# Tuning an antibody against a DUF6634 family protein

The surface this antibody comes to cover is a patch of strands, loops and helix residues on a DUF6634 family protein from Thioclava. It mixes arginines and histidines with hydrophobic side chains.

Target sequence: MAETRGVFEIVSFEDWIISLSTSTPSIEDLADAPLLQRWCPIKESGVPFVFGQVSGHPHLREGARIRTSPLMNMQPAKGWTRSCNRFYKLGERDDGFLAELRKDGRLAPSAHRLDPFY

Starting antibody Fv: VH: EVQLVESGGGLVQPGGSLRLSCAASGFISKYVLENWVRQAPGKGLEWVSYIIGIDGTIYYADSVKGRFTISRDNAKNSLYLQMNSLRAEDTAVYYCARTPYRSFFVDFVDDDDYWGQGTLVTVSS VL: DIVMTQSPLSLPVTPGEPASISCRSSQSLKDFFGLLLLDWYLQKPGQSPQLLIYLAALLDSGVPDRFSGSGSGTDFTLKISRVEAEDVGVYYCMQSLKPYTFGQGTRLEIK

This is the structural model for those sequences.
């Protein structure tokens, strides 16, 4: 069930849904994908993204804390997600990391944890 | 740890030229903006120019377009500002800065800004 | 160009009191996904600028939680719940939507 109010917060709700359903990685895509450890999905103003520590990213240092670009598809049970930019492999989820970021004031007041899609 | 050190400031006459350098140490992601920001004595901050790290796109403030050229040398991990046709109003401390690129189509790096200590440029007769 | 206007330009405060600084942009700083591309910087006397708050409300690393930011499309506020002596300096808002523009600065002084 879609919990998003303000459907116009995304490209279009229909286009967003279509995009999520068509973004599936090949075996090669996943082999090359960076890994997010200590990840936590969050939502801000209706937009989903993942916070985590990354390894194997082509442009970022090892262990960098990142917030992905908006998520197009998220399959936690299959161990991956797709941002606007790329696929990510998902390591171990860590809601304590999110709590750490809240304590440090690094999350906007409107940001909140997004439950796994599956 | 990232450190930025500016150099090349000094006294120059109006109409003259000067080249500023900013040497960076440590790992720098491509998801940054490489900036020059200036501050005239007793005045506020004024953004001058930046290069977008991931694609090399350059922007300038209107006040310096056509006179200043920003560039970088990736092998030397250095940022430059070539300043030509200098005017008295260009007198300022010039800072280099690396700031996170926060476009919604690229991944955000949750890192701090990095700023140099500044180098003084004085344009005076 | 996006014009950034700060208020007040000078802010004397007694230690331990709250402080509030306003910043208004000439156009919305909300991007396609609703993120507010507004940052706050502090320049302490004799130092380089340092980032305090990004995306209107997120604290930079190591910034004390007495600082907070809020805002909507064109109106933004930085608050300090209890001003300390180390908070003295000039506060700048900066828009990062097109490319960068700083506000004029607000000089915070202890009285």
């Amino acid at each position: 069930m879609a919990e998003t109010r303000g459907v116009f917060e995304i490209v279009s709700f229909e286009d967003w849904i279509i995009s999520l359903s068509t973004s599936t990685p090949s075996i090669e895509d996943l082999a090359d994908a960076p890994l997010l450890q200590r990840w936590c999905p969050i939502k801000e103003s209706g937009v989903p993204f993942v916070f985590g520590q990354v390894s194997g990213h082509p442009h970022l240092r090892e262990g960098a804390r990142i917030r992905t670009s908006p998520l197009m598809n998220m399959q936690p049970a299959k161990g991956w997600t797709r941002s606007c930019n790329r696929f990510y492999k998902l390591g171990e989820r860590d809601d304590g990391f999110l709590a750490e970021l809240r304590k440090d004031g690094r999350l906007a007041p409107s940001a909140h944890r997004l439950d796994p899609f599956y | 740890e990232v450190q930025l050190v500016e150099s090349g400031g000094g006294l120059v006459q109006p109409g003259g030229s000067l080249r500023l350098s900013c040497a960076a140490s440590g790992f720098i992601s491509k998801y940054v903006l490489e900036n020059w920001v200036r501050q005239a004595p007793g005045k506020g901050l004024e953004w001058v120019s930046y290069i977008i790290g991931i694609d090399g796109t350059i922007y300038y403030a209107d006040s310096v377009k056509g006179r200043f050229t920003i560039s970088r040398d990736n092998a030397k991990n250095s940022l430059y500002l070539q300043m030509n046709s200098l005017r008295a109003e260009d007198t300022a401390v010039y800072y280099c800065a690396r700031t996170p690129y926060r476009s919604f189509f690229v991944d955000f790096v949750d890192d701090d800004d990095y700023w140099g200590q500044g180098t003084l440029v004085t344009v005076s007769s | 160009d996006i014009v950034m206007t700060q208020s007040p330009l000078s802010l004397p405060v007694t230690p331990g009191e709250p402080a509030s600084i306003s910043c208004r942009s000439s156009q919305s700083l909300k991007d396609f996904f609703g993120l507010l591309l507004l940052d706050w910087y502090l320049q302490k006397p004799g130092q380089s600028p340092q980032l305090l708050i990004y995306l209107a409300a997120l604290l930079d690393s190591g910034v004390p939680d007495r600082f907070s930011g809020s805002g909507s499309g064109t109106d933004f506020t930085l608050k300090i719940s209890r001003v300390e002596a180390e908070d003295v300096g000039v506060y700048y808002c900066m828009q990062s939507l097109k490319p960068y523009t700083f506000g004029q600065g607000t000089r915070l002084e202890i009285k």

The prefixes H: and L: mark the binder's heavy and light chains, and unprefixed residues belong to the target. Numbering runs sequentially along each chain. Every structure and binding effect here, however plausible, is computed rather than measured.

Each step is compared with the reference, the best design so far. The first reference is the starting antibody, which has no reliably predicted position on the target.

## Step 1: L:Leu59Arg

With L:Leu59Arg, the binder is predicted to bind about as tightly as before. The new arginine, in CDR-L2, rests against Gly105, but brings no evident gain. The change is not kept.

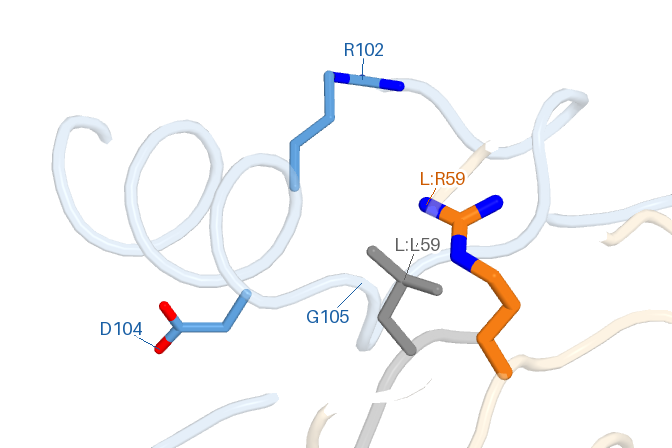
L:Leu59Arg, with the old side chain gray, the new one orange, and target residues Arg102, Asp104 and Gly105 blue. Dashes in these pictures mark polar contacts in a single prediction; the text goes by what most predictions agree on, which may be fewer bonds.

## Step 2: H:Val106Leu, L:Lys30Arg and L:Leu59Arg

Evaluated together, H:Val106Leu, L:Lys30Arg and L:Leu59Arg greatly help predicted binding. L:Arg59 now hydrogen-bonds to the backbone of Lys103 and Asp104, while its own backbone bonds with that of Gly105. H:Leu106 in CDR-H3 grazes Arg67, Ser69 and Asn85, and L:Arg30 in CDR-L1 makes no lasting contact.

Although L:Arg59 has the clearest interactions, it was neutral alone, so the credit belongs to the combination. All three changes enter the reference.

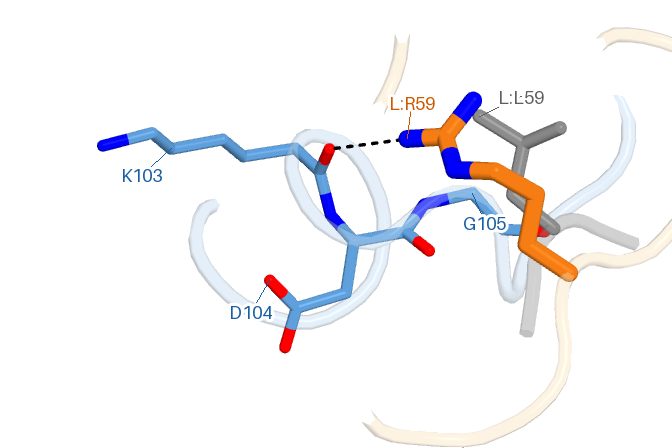
L:Leu59Arg beside Lys103, Asp104 and Gly105.

## Step 3: H:Ile28Thr

H:Ile28Thr yields a much looser predicted binder. The CDR-H1 isoleucine brushes His59, whereas threonine has no stable contact. Elsewhere, H:Asp110 loses a backbone hydrogen bond to Arg61, while H:Asp107 gains a salt bridge with Arg86 and L:Tyr54 a hydrogen bond to Arg106. These mixed shifts do not explain so large a loss. The isoleucine stays.

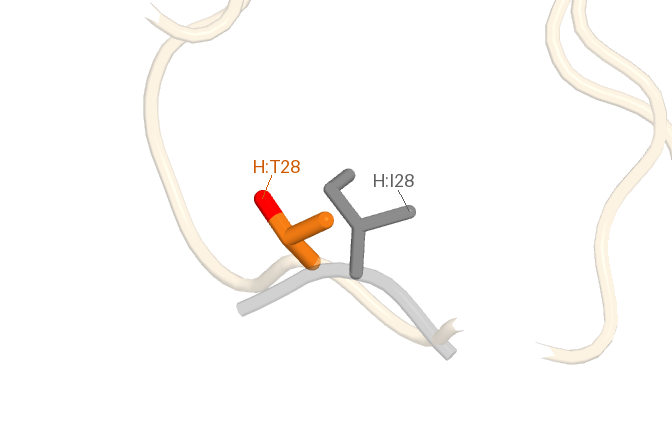
H:Ile28Thr, with no target residue near enough to draw.

## Step 4: H:Lys30Leu, H:Ile54Leu and L:Phe32Ile

With H:Lys30Leu, H:Ile54Leu and L:Phe32Ile, the binder is expected to bind less tightly. In CDR-H1, leucine lies against His59 as lysine did. The other positions, in CDR-H2 and CDR-L1, have no persistent contact before or after. The contacts identify no cause, and the set is dropped.

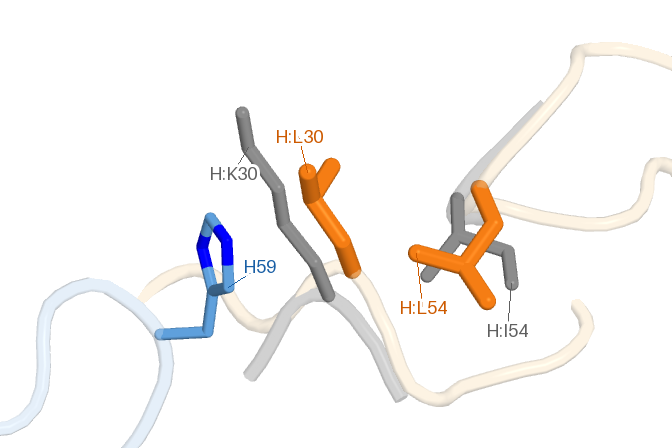
H:Lys30Leu and H:Ile54Leu, shown with His59.

## Step 5: H:Lys30Leu

Evaluated alone, H:Lys30Leu hurts predicted binding, so it may account for the previous result. Both side chains touch His59, leaving the loss unexplained. The reference keeps lysine.

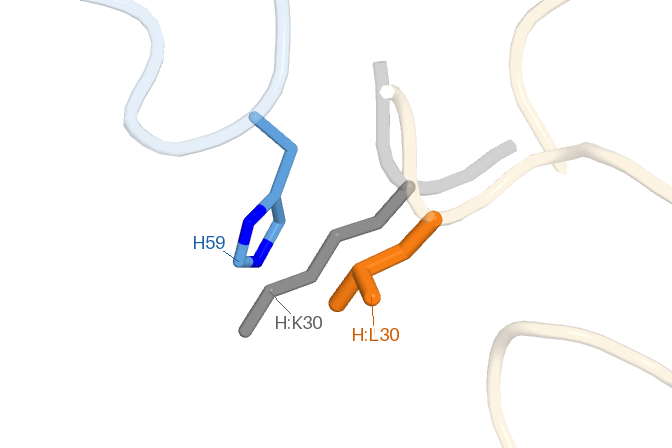
H:Lys30Leu next to His59.

## Step 6: H:Asp110Tyr

H:Asp110Tyr yields a tighter binder in the prediction. The CDR-H3 aspartate forms salt bridges with Arg65 and Arg106 and a backbone hydrogen bond to Arg61. Tyrosine gives these up, but keeps the backbone pairing with Arg65 and the packing against Arg65 and Arg106, and also reaches Phe51 and Ile66.

Next door, H:Asp111 picks up a salt bridge with Arg106, while H:Phe105 loses touch with Phe13 and H:Asp107 with Thr68. The ring probably pays off by covering hydrophobic surface while a neighbour supplies the charge. This design becomes the reference.

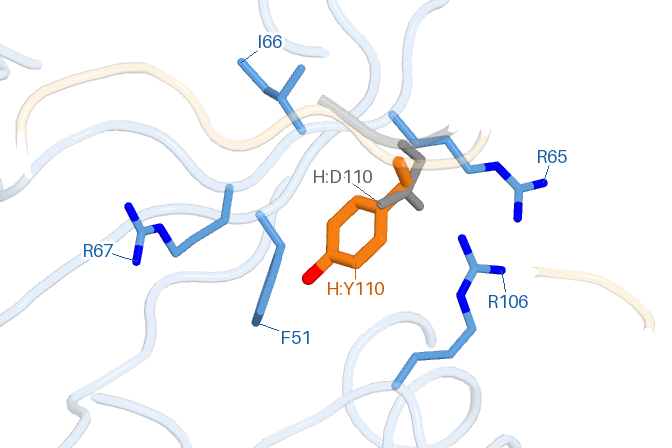
H:Asp110Tyr among Phe51, Arg65, Ile66, Arg67 and Arg106.

## Step 7: H:Ser29Met, H:Asp55Ile and H:Phe108Gln

With H:Ser29Met, H:Asp55Ile and H:Phe108Gln, predicted binding is far weaker, and the binder can no longer be placed reliably. In the reference, H:Ser29 touches Leu60, H:Asp55 in CDR-H2 has no regular partner, and H:Phe108 lies against Arg67, their backbones hydrogen-bonded. Removing an aromatic ring from that arginine is a plausible cause, but no variant isolates it. None of the changes is kept.

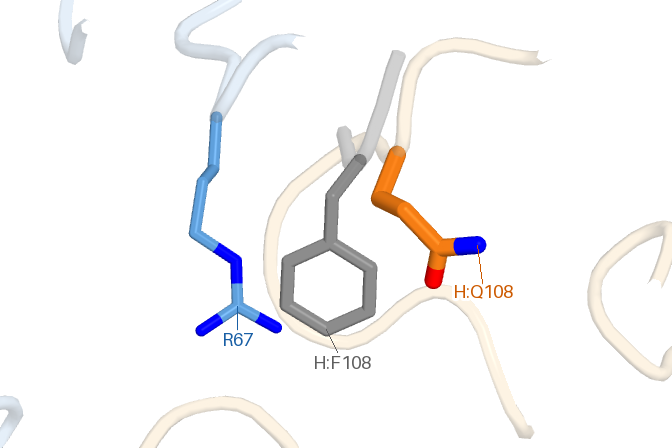
H:Phe108Gln beside Arg67.

## Step 8: L:Asp60His

L:Asp60His hurts computed binding. The CDR-L2 aspartate has no consistent contact, and histidine only skims Arg106. H:Tyr110 loses its packing against Arg65, though H:Leu106 gains a backbone hydrogen bond to Arg67. The cost may come from that lost packing or from removing negative charge near a basic surface. The aspartate stays.

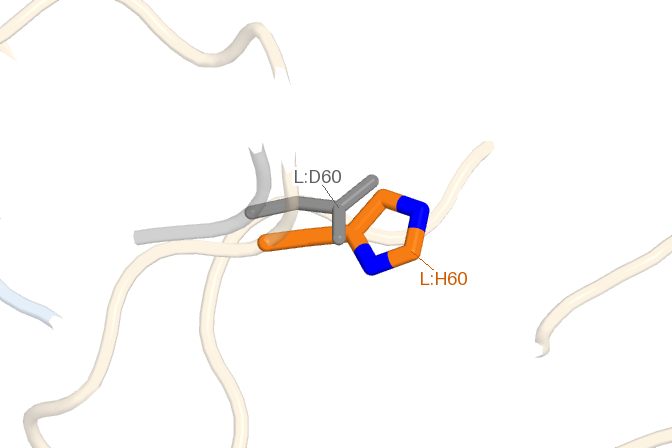
L:Asp60His, with no target residue within drawing range.

## Step 9: H:Asp107Gln

H:Asp107Gln yields a far looser predicted binder, with no dependable placement on the target. This CDR-H3 aspartate hydrogen-bonds to His57, Tyr88 and the backbone of Ser69, and rests on Ile66. Glutamine is longer and uncharged, and probably cannot satisfy a polar site that suits a compact carboxylate. The reference is unchanged.

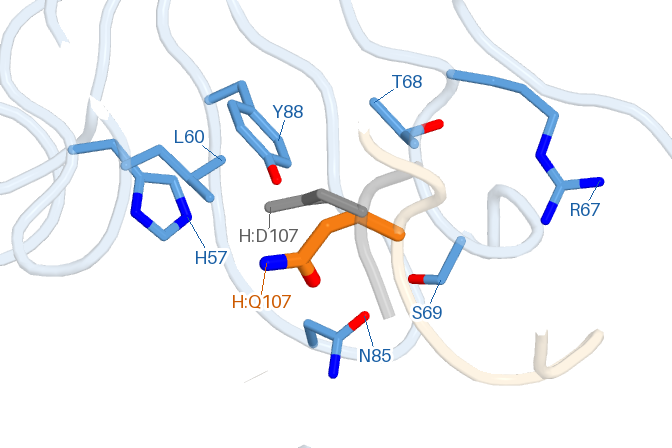
H:Asp107Gln with surrounding residues, including His57, Ser69 and Tyr88.

## Step 10: H:Lys30Leu, H:Tyr101Ile and H:Phe108Tyr

With H:Lys30Leu, H:Tyr101Ile and H:Phe108Tyr, the modelled binder holds the target less tightly. H:Leu30 and H:Tyr108 preserve the packing and backbone bonds with His59 and Arg67, respectively, and neither H:Tyr101 nor H:Ile101 engages the target steadily. H:Phe27 loses contact with His59. The loss cannot be assigned to one change, and all are discarded.

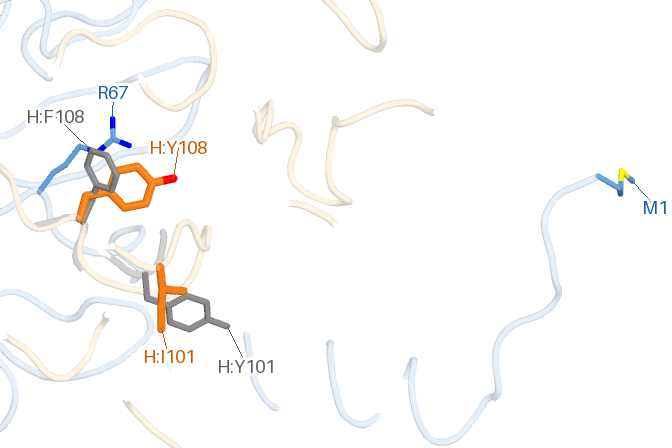
H:Phe108Tyr and H:Tyr101Ile, shown with Met1 and Arg67.

## Step 11: H:Tyr101Leu

H:Tyr101Leu neither helps nor hurts predicted binding appreciably. Although this position is in CDR-H3, neither side chain maintains a target contact, which probably explains the tolerance. Tyrosine is retained.

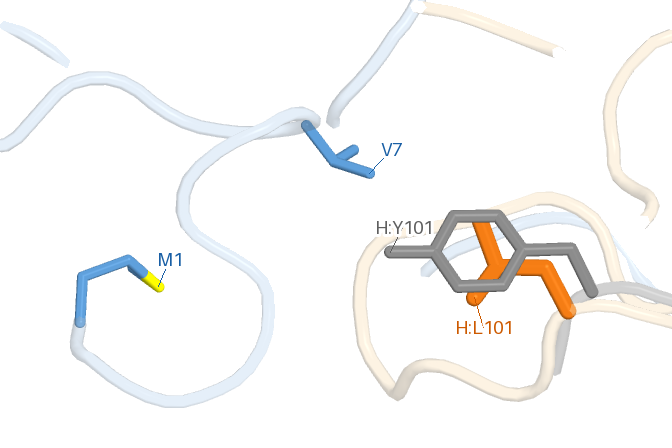
H:Tyr101Leu, shown with Met1 and Val7.

## Step 12: H:Tyr31Met

H:Tyr31Met is predicted to yield a much looser binder. The CDR-H1 tyrosine nestles against His57, His59 and Leu60 and hydrogen-bonds to Arg86. Methionine keeps only His59 and Leu60. H:Phe27 also leaves His59, while H:Leu106 gains a backbone hydrogen bond to Arg67. The site seems to favor a broad ring with a polar tip, and tyrosine stays.

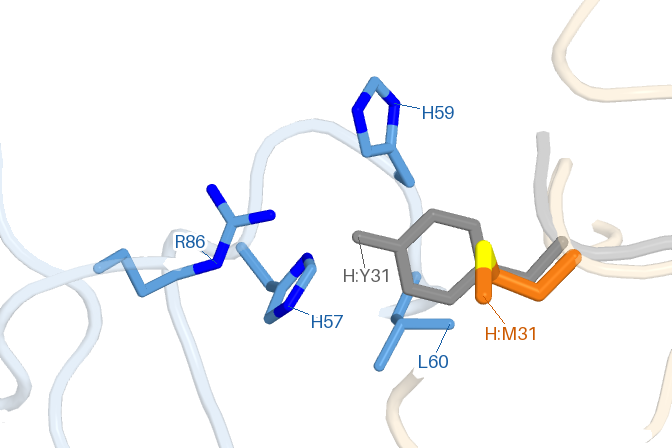
H:Tyr31Met among His57, His59, Leu60 and Arg86.

## Step 13: H:Ser29Asp

With H:Ser29Asp, the binder is predicted to bind more tightly. Serine at this CDR-H1 position touches only Leu60. Aspartate keeps that contact and engages Arg61 through packing, a salt bridge and a hydrogen bond to the arginine's backbone.

H:Asp107 regains Thr68, while H:Phe27 loses His59 and H:Phe104 loses Val47. Pairing an acid with Arg61 likely outweighs those losses. The change joins the reference.

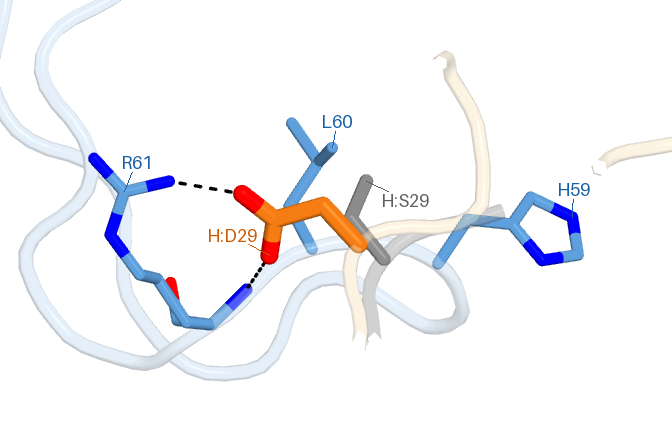
H:Ser29Asp beside His59, Leu60 and Arg61.

## Step 14: H:Lys30Leu

Evaluated on this reference, H:Lys30Leu leaves predicted binding about the same. Both residues sit against His59 and share a backbone hydrogen bond with it. The same change was unfavorable in step 5, so its effect appears to depend on the rest of the design. Lysine remains.

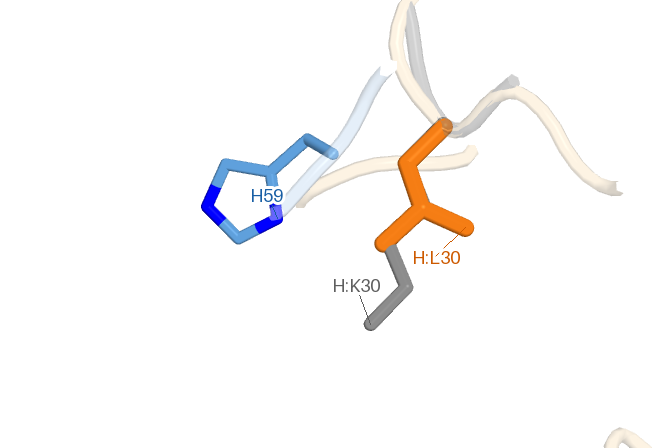
H:Lys30Leu, shown with His59.

## Step 15: H:Tyr110Ser

H:Tyr110Ser yields a far looser binder in the model. Serine keeps the backbone pairing with Arg65 and hydrogen-bonds to Arg106, but loses the packing against Phe51, Arg65, Ile66 and Arg106. A new contact between H:Phe104 and Cys84 does not compensate. Tyrosine outperforms both aspartate and serine, suggesting that covering this surface matters more than polar side-chain bonds. It is retained.

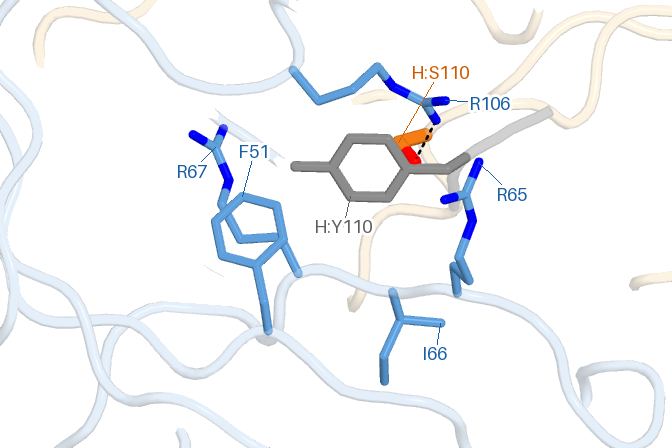
H:Tyr110Ser among Phe51, Arg65, Ile66, Arg67 and Arg106.

## The resulting design

The best design is the one from step 13, carrying H:Ser29Asp, H:Val106Leu, H:Asp110Tyr, L:Lys30Arg and L:Leu59Arg. It has a confidently modelled interface and is predicted to bind far better than the start.

Final sequence: VH: EVQLVESGGGLVQPGGSLRLSCAASGFIDKYVLENWVRQAPGKGLEWVSYIIGIDGTIYYADSVKGRFTISRDNAKNSLYLQMNSLRAEDTAVYYCARTPYRSFFLDFVYDDDYWGQGTLVTVSS VL: DIVMTQSPLSLPVTPGEPASISCRSSQSLRDFFGLLLLDWYLQKPGQSPQLLIYLAALRDSGVPDRFSGSGSGTDFTLKISRVEAEDVGVYYCMQSLKPYTFGQGTRLEIK

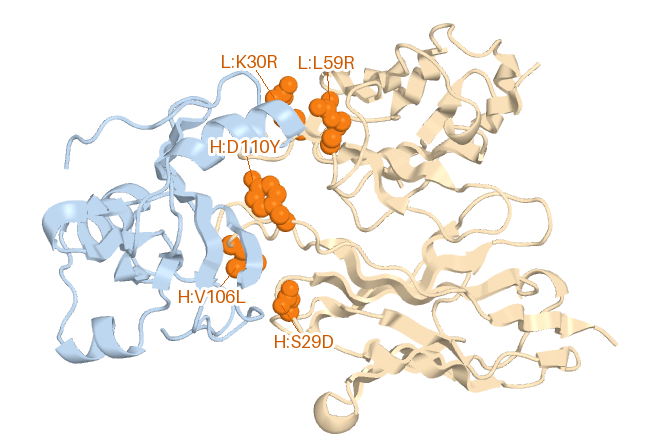
The whole complex, with the target pale blue, the binder pale orange and side chains that differ from the start as orange spheres.

## What this target wants from a binder

The predictions favor a CDR-H3 that pairs its backbone with the target strand at Arg65 and Arg67 and covers it with aromatic side chains, H:Tyr110 and, less certainly, H:Phe108. They also favor a short acid, H:Asp107, facing His57, Ser69 and Tyr88.

In CDR-H1, they favor H:Tyr31 against the histidine-bearing loop and Arg86, and H:Asp29 opposite Arg61. H:Asp111 and H:Asp112 add salt bridges with Arg106 and Arg61, while L:Arg59 bonds to the backbone from Lys103 to Gly105.

The predictions argue against shrinking H:Tyr110, exchanging H:Asp107 for glutamine or removing the ring of H:Tyr31. They also favor keeping H:Ile28 and L:Asp60, so a residue with little direct contact is not automatically safe to change.